User: The target is the non-heme iron oxygenase ferredoxin subunit from Betaproteobacteria.

Target sequence: MNTNWTDLMPLTDSFEGEVVRVELANKNLAIYQINGKVYCTDNQCTHGNALLSDGVIDGYEIECPFHQGRFDIRDGRVMCDPAEKALKSYPILIKEDRIWVDLN

Starting nanobody, numbered sequentially: EVQLVESGGGLVQPGGSLRLSCAASGFTIGDIYMSWVRQAPGKGLEWVSYIYGEEGAINYADSVKGRFTISRDNSKNTLYLQMNSLRAEDTASYYCARGFDRKGRFGVWGQGTLVTVSS

Predicted structure:
């Protein structure tokens, strides 16, 4: 069912080893390409007022730029201190050469 | 271990055709970006084409559109590039790579296979 999918960005704007921000009316999202696959999480670090799109990717982990907490990009789980609360991760769908996300 | 091995390069006359192959091991290619990139002598890396996801979403650089065709055989875990109407400017080492990046920043790519287009 396609009614809950939100159009995010062209496939051609996602790059290996990079994270980009997509800002929607009620959501700020981080979009990653790691080992050829696209992932999506909330962009707000759960530890502080930092955006993960400004952070550093290391393997499947994203490091928050201010306090160096780490999260697994694939499912949002906490990987190290000082992070304590997981990120929300979202399913991705590819349609019409664009990346779509299920925010529900 | 993760590995990509290209083959199929060689010397060909202008207007000719070649088919490149890329055998992947250590990971499955069918649901990710896979790319062809090339490097002409003395030049930087140029992205050529990608195929992405189970749907097989495909894109090409303008310089090769209409002449090159990317494809894959998921049962053999192998990526292909069919190159037709070859020109001297297509002379390059051709690499397959996991992922998509226009600046050539790939973590996994093969040793390359040389294509020379010369009369």
């Amino acid at each position: 069912m396609n009614t809950n999918w939100t159009d995010l960005m062209p496939l051609t704007d996602s790059f290996e080893g990079e994270v980009v921000r997509v800002e929607l009316a009620n959501k700020n999202l981080a979009i990653y390409q790691i080992n050829g696959k696209v992932y999506c999480t909330d962009n707000q670090c759960t530890h502080g007022n930092a955006l993960l799109s400004d952070g550093v990717i290391d393997g499947y982990e994203i490091e928050c730029p201010f306090h160096q907490g780490r999260f697994d990009i694939r499912d949002g789980r906490v990987m190290c201190d000082p992070a304590e609360k997981a990120l929300k991760s979202y399913p991705i769908l590819i349609k019409e050469d664009r990346i779509w996300v299920d925010l529900n | 271990e993760v590995q990509l091995v290209e083959s199929g390069g060689g010397l060909v006359q202008p207007g000719g055709s070649l088919r490149l192959s890329c055998a992947a091991s250590g990971f499955t290619i069918g649901d990710i970006y896979m790319s062809w990139v090339r490097q002409a002598p003395g030049k930087g890396l140029e992205w050529v084409s990608y195929i992405y996801g189970e749907e097989g979403a495909i894109n090409y650089a303008d310089s090769v559109k209409g002449r090159f065709t990317i494809s894959r055989d998921n049962s053999k875990n192998t990526l292909y590039l069919q190159m037709n109407s070859l020109r001297a400017e297509d002379t390059a080492s051709y690499y397959c790579a996991r992922g998509f990046d226009r600046k050539g920043r790939f973590g996994v790519w093969g040793q390359g296979t040389l294509v020379t287009v010369s009369s």

Model: Every structure and binding verdict here comes from computation rather than measurement.

User: Is Ile32Leu with Tyr33Leu and Phe100Leu a gain, a loss or neutral?

Model: A predicted gain, so this becomes the parent sequence. In CDR1, Leu32 still touches target Lys37, while Leu33 gives up tyrosine's hydrogen bond to target Leu11 but stays packed against it. In CDR3, Leu100 trades target Phe15 for Leu11, keeping backbone hydrogen bonds to target Glu16 and Gln33. Binder Tyr50 gains a hydrogen bond to target Asp97, and binder Asp31 loses its salt bridge. Hydrophobic packing around Leu11 may help, though no change is isolated.

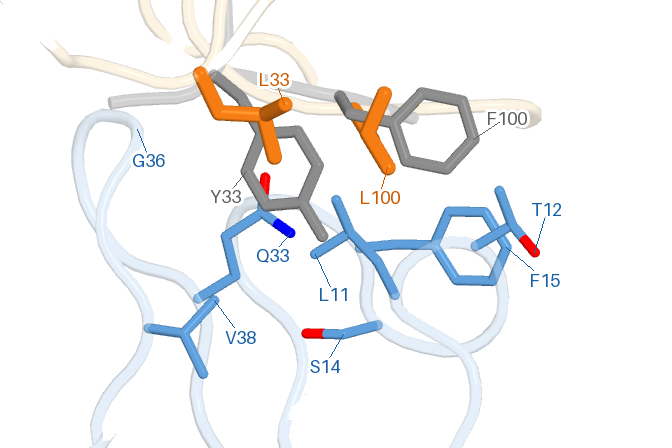
Phe100Leu and Tyr33Leu near target Leu11, Phe15 and Gln33, with old side chains gray, new ones orange and target residues blue. Throughout, dashed lines are the polar contacts of just the one model drawn; the text follows the consensus of the predictions, so the two can differ.

User: What do Tyr52Leu, Gly99Asn and Leu100Arg do to target engagement?

Model: Probably much weaker engagement, with no reliable pose. CDR2's Tyr52 lay against target Leu11 and Ile94 and hydrogen-bonded to Asp97, which leucine's side chain cannot do. Arginine also puts charge into a hydrophobic contact.

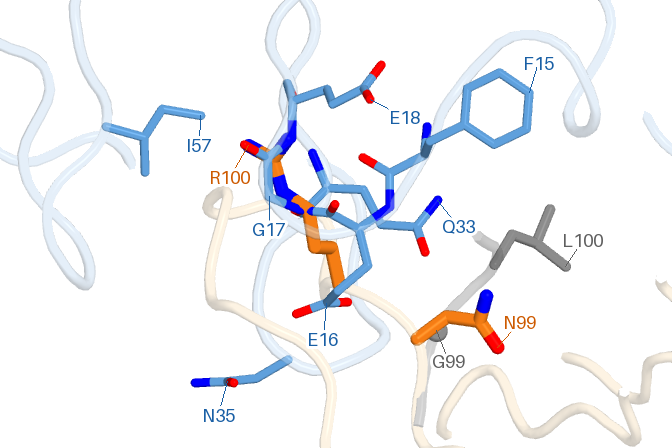
Leu100Arg and Gly99Asn, overlaid on the earlier pose, near target Phe15, Glu16 and Gln33.

User: Does Arg105Lys gain or lose affinity?

Model: Neither; predicted affinity is about unchanged, and the parent stays. CDR3's Arg105 forms a salt bridge with target Glu18, while lysine finds no lasting contact, so that bridge appears dispensable.

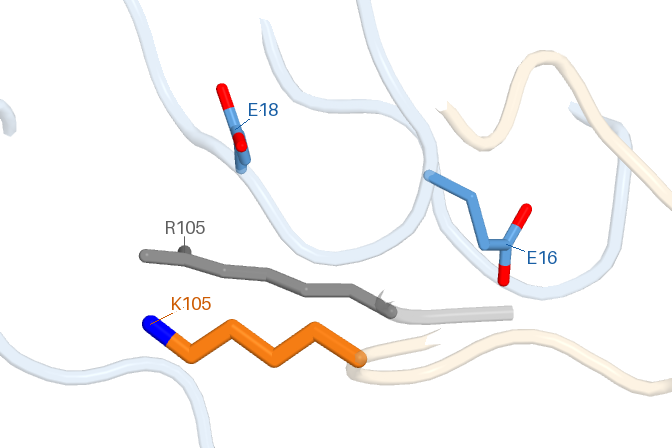
Arg105Lys near target Glu16 and Glu18.

User: Would dropping Leu33Tyr with Leu100Tyr mean missing a better binder?

Model: No, predicted binding declines. The tyrosines add hydrogen bonds to the backbone of target Leu11 and Thr12, but neither packs against Leu11 as the leucines did. That nonpolar contact may be worth more.

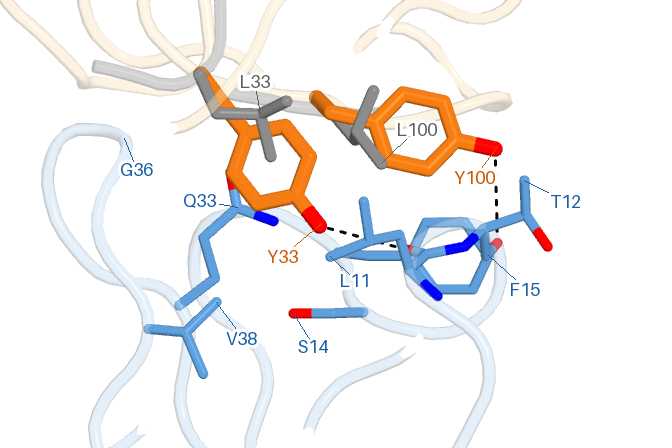
Leu100Tyr and Leu33Tyr near target Leu11, Thr12 and Phe15.

User: How would you label Tyr50Ser with Arg98Asp?

Model: A large predicted loss, without a credible pose. Serine removes the CDR2 ring covering target Leu11 and Thr12. Aspartate replaces CDR3's hydrogen-bond donor to target Asn35 with a short acid. Either could be responsible.

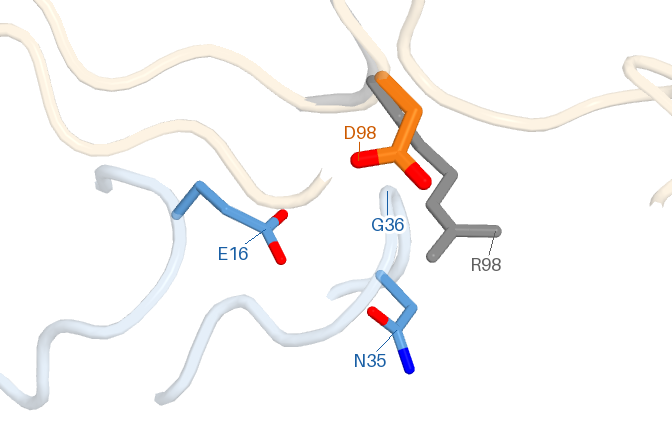
Arg98Asp, overlaid on the earlier pose, near target Glu16, Asn35 and Gly36.

User: What is the consequence of Arg98Thr with Gly99Ser?

Model: Probably far weaker engagement, with no dependable pose. Threonine may not reach target Asn35 as arginine did. Binder Gly99 grazes target Glu16, Gln33 and Gly36, perhaps leaving little room for a side chain.

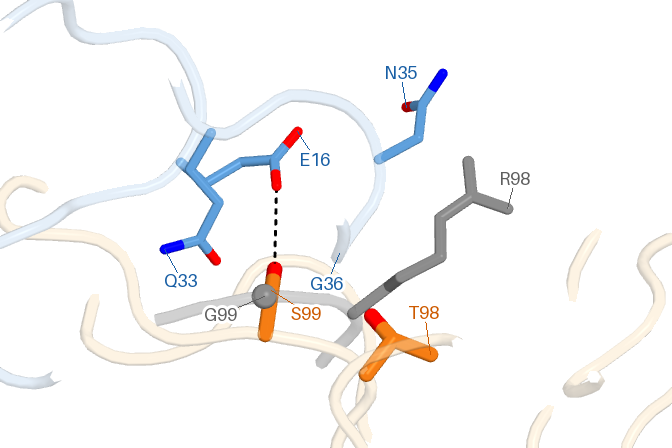
Gly99Ser and Arg98Thr near target Glu16, Gln33 and Asn35.

User: Does affinity rise or fall with Leu100Glu and Arg102Val?

Model: Predicted affinity falls sharply, and the pose is unresolved. Glutamate puts an acid where leucine met target Leu11 and Thr12, while valine shortens the CDR3 side chain resting on target Phe15. Both could hurt on this acidic surface.

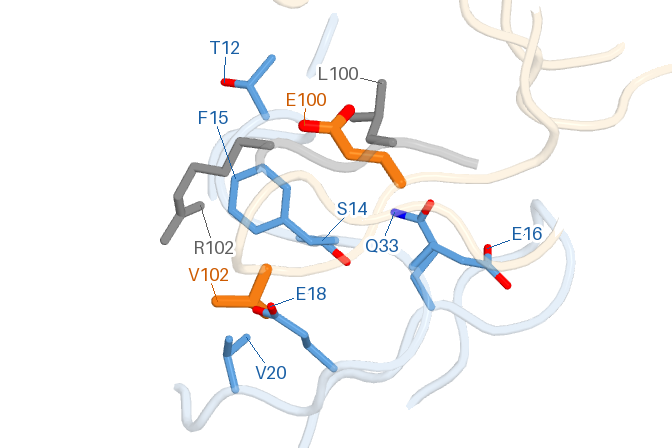
Leu100Glu and Arg102Val, overlaid on the earlier pose, near target Thr12, Phe15 and Glu18.

User: I'm tempted to drop Tyr50Asp. Would I miss anything?

Model: No, predicted binding collapses, along with confidence in the pose. This single change shows that position 50 matters. Aspartate probably forfeits the packing on target Leu11 and Thr12 and repels Asp97, tyrosine's hydrogen-bond partner.

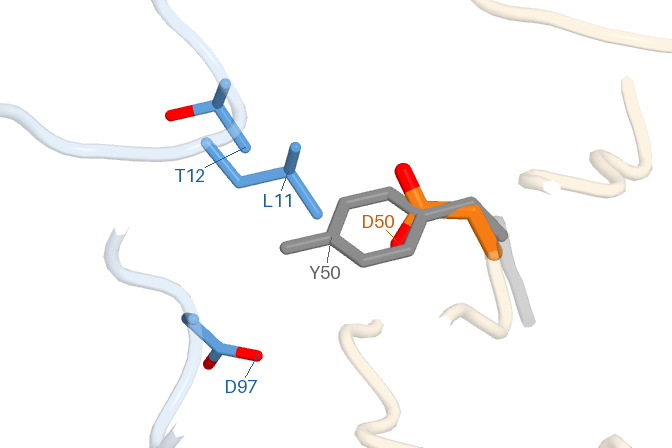
Tyr50Asp near target Leu11, Thr12 and Asp97.

User: Gain, loss or neutral for Tyr52Ser, Asn59Tyr and Arg98Leu?

Model: A predicted loss. Ser52 only brushes target Ile94, giving up tyrosine's contacts with Leu11 and Asp97. Leu98 still touches target Asn35 but cannot hydrogen-bond to it. CDR2's position 59 grazes target Asp97 either way.

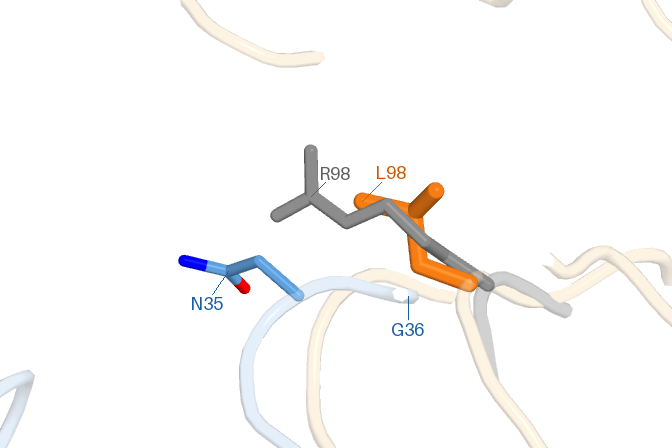
Arg98Leu near target Asn35 and Gly36.

User: What do you predict for Asp101Ser?

Model: Probably stronger engagement, making this the parent sequence. Both residues merely skim target Phe15 from CDR3, so direct contacts don't explain it. Aspartate lay near target Glu18 in the starting design, so serine may relieve charge repulsion.

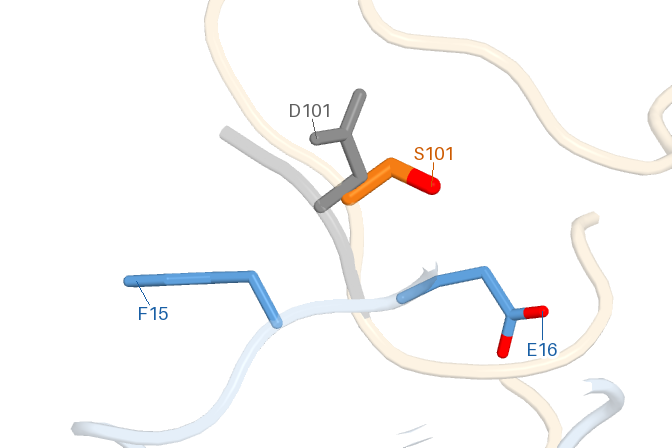
Asp101Ser near target Phe15 and Glu16.

User: Do Leu33Tyr, Tyr50Pro and Arg102Lys gain or lose affinity?

Model: They lose much of the predicted affinity, leaving no trustworthy pose. Proline removes Tyr50's ring and hydroxyl and may distort its strand. The other changes disturb Leu33's packing on target Leu11 and Arg102, which now forms a salt bridge with target Glu18.

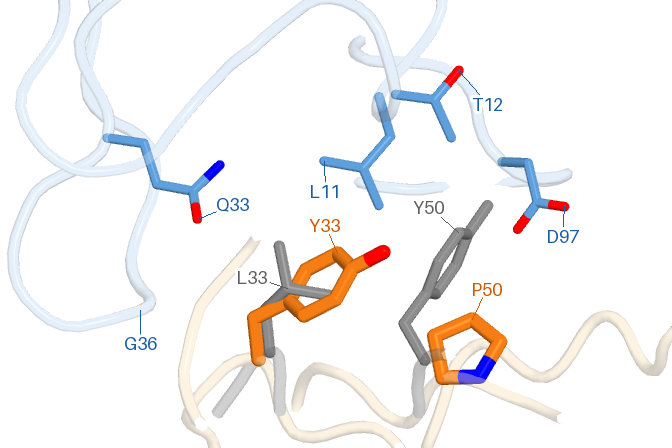
Leu33Tyr and Tyr50Pro near target Leu11, Thr12 and Asp97.

User: Would skipping Leu32Val, Ser101Arg and Arg102Lys cost me a better binder?

Model: No, modelled binding declines. Val32 adds contact with target Gly36, Arg101 reaches target Glu16, and binder Asp31 regains its salt bridge to target Lys37. Lys102 keeps target Phe15 but loses the Glu18 bridge, which may outweigh those additions.

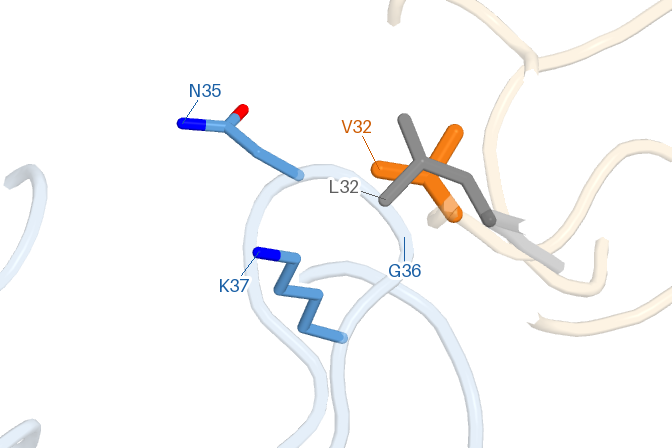
Leu32Val near target Gly36 and Lys37.

User: How do you label Leu33Ile, Tyr52Phe and Asn59Leu?

Model: A large predicted loss. Ile33 and binder Leu100 both come away from target Leu11. Phe52 keeps its packing but loses the hydrogen bonds to target Asp97, and Leu59 loosens contact there too. Modest changes thus appear to weaken two anchors at once.

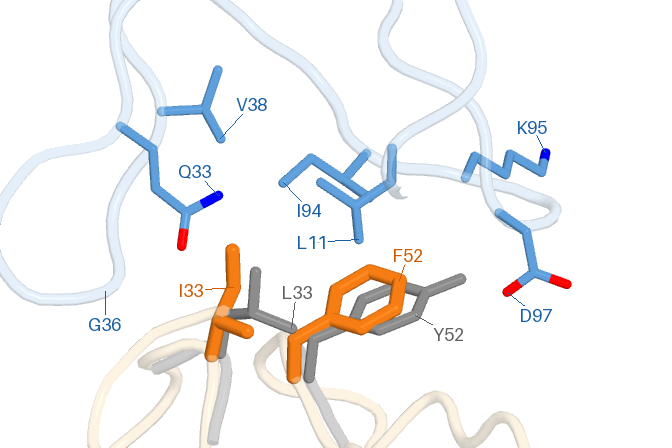
Leu33Ile and Tyr52Phe near target Leu11, Ile94 and Asp97.

User: How do Ile58Thr and Arg105Lys affect engagement?

Model: Probably stronger engagement, and both enter the parent sequence. Neither old residue holds a steady contact in the preceding parent. Thr58 in CDR2 just grazes target Asp97, and Lys105 grazes target Glu16, which explains little. Arg105Lys alone was neutral, hinting at threonine, but that was on a different parent.

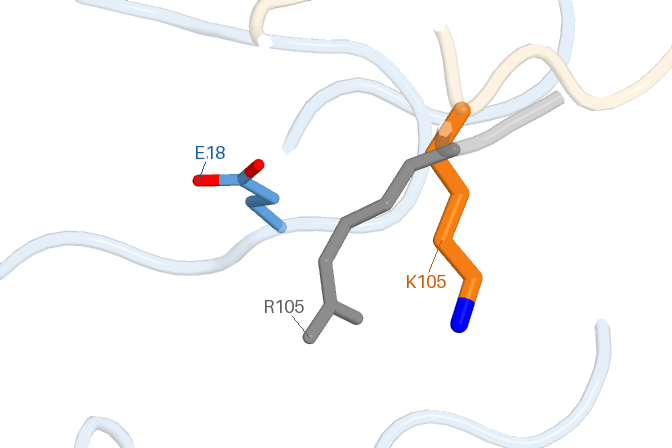
Arg105Lys near target Glu18.

User: Is affinity gained or lost with Leu32Ile, Gly99Lys and Arg102Ser?

Model: Predicted affinity drops steeply, with no convincing pose. Ile32 restores the starting residue beside target Lys37. Likelier causes are crowding where Gly99 sat and the removal of Arg102's contacts with target Phe15 and Glu18.

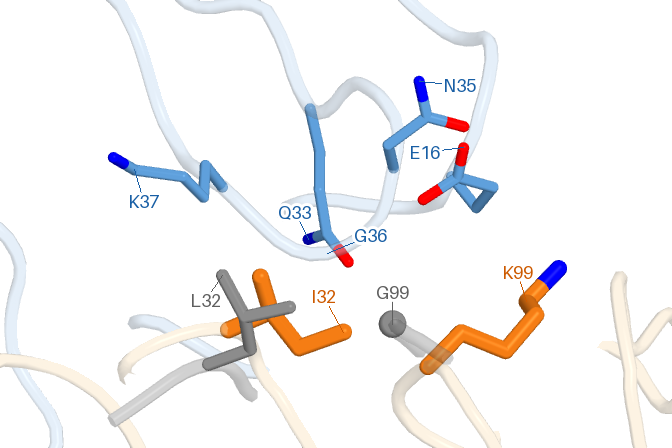
Leu32Ile and Gly99Lys near target Glu16, Gln33 and Lys37.

User: Would dropping Tyr50His, Tyr52Phe and Gly107Leu mean missing a better binder?

Model: No, predicted binding declines severely. His50 still hydrogen-bonds to target Asp97 but no longer covers Leu11 and Thr12. Phe52 keeps its packing but loses hydrogen bonds to target Glu96 and Asp97. New contact between CDR3's Leu107 and target Glu16 apparently cannot compensate.

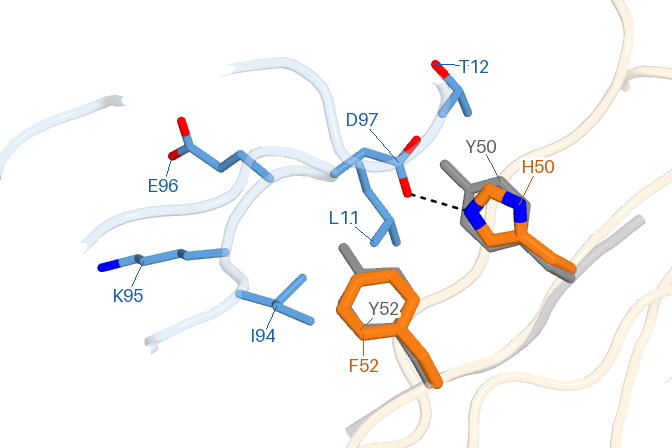
Tyr52Phe and Tyr50His near target Leu11, Thr12, Glu96 and Asp97.

User: Is Tyr50Phe with Gly107Asp a gain, a loss or neutral?

Model: A predicted loss, despite new polar contacts from binder Asn59 and Lys105. Phe50 preserves the packing but lacks the hydroxyl for target Asp97. Asp107 makes no stable contact, and brings an acid to a position that grazed target Glu16. Either change may be costly.

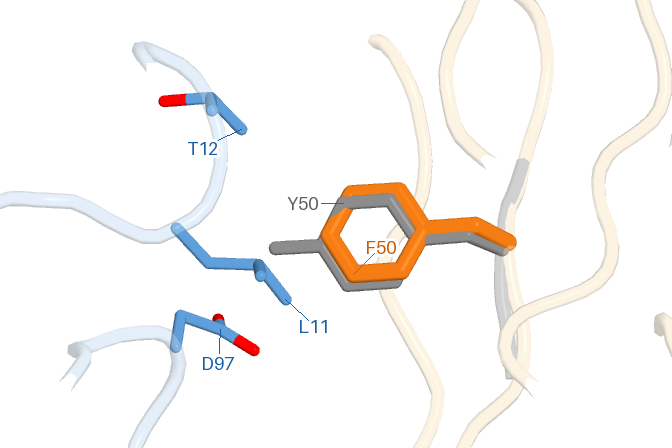
Tyr50Phe near target Leu11, Thr12 and Asp97.

User: What does Arg98Asn do to engagement?

Model: Probably weaker engagement. Asparagine touches target Asn35 but loses arginine's hydrogen bond. With only one change here, the long, positively charged donor appears to matter.

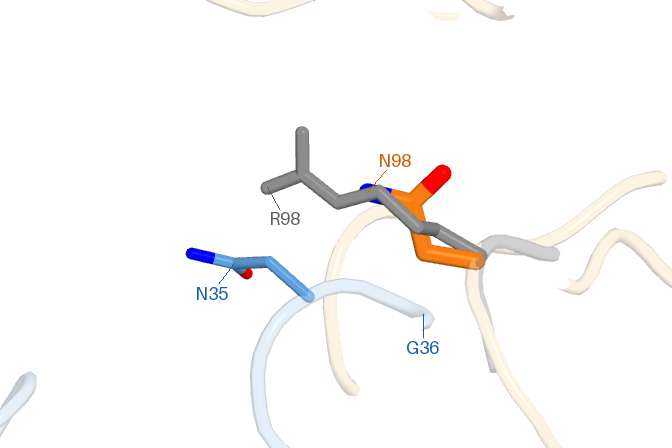
Arg98Asn near target Asn35 and Gly36.

User: Which design comes out best, and what does this target want?

Model: The best carries Ile32Leu, Tyr33Leu, Ile58Thr, Phe100Leu, Asp101Ser and Arg105Lys. Its modelled interface is confident, and its predicted binding is far better than the start's.

Final sequence: EVQLVESGGGLVQPGGSLRLSCAASGFTIGDLLMSWVRQAPGKGLEWVSYIYGEEGATNYADSVKGRFTISRDNSKNTLYLQMNSLRAEDTASYYCARGLSRKGKFGVWGQGTLVTVSS

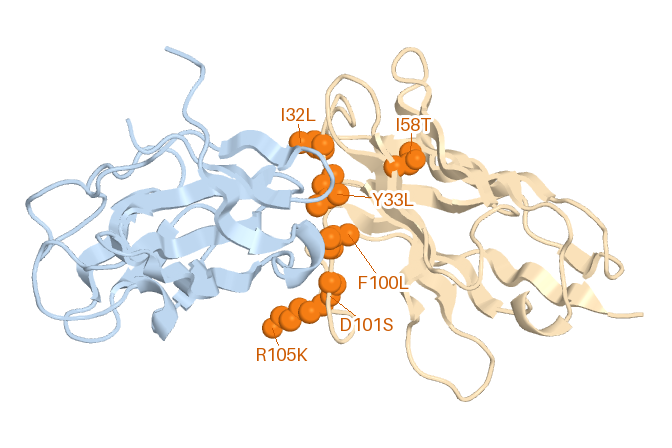
The final complex, with the target pale blue, the binder pale orange and changed side chains as orange spheres.

The predictions favor surrounding target Leu11 with leucines at binder positions 33 and 100 and tyrosines at 50 and 52, whose rings pack while their hydroxyls reach target Asp97. Binder positions 33 and 100 also make backbone hydrogen bonds, and Leu32 rests on target Lys37. In CDR3, the predictions favor Arg98 against target Asn35, Arg102 against target Phe15 and Glu18, glycine at 99 and neutral serine at 101.

They disfavor acids at binder positions 50 and 101, shortening either arginine, adding a side chain at 99, and giving up either tyrosine's ring or hydroxyl. Many of these preferences rest on combined changes, so they are less certain than those tested singly at 50, 98 and 101.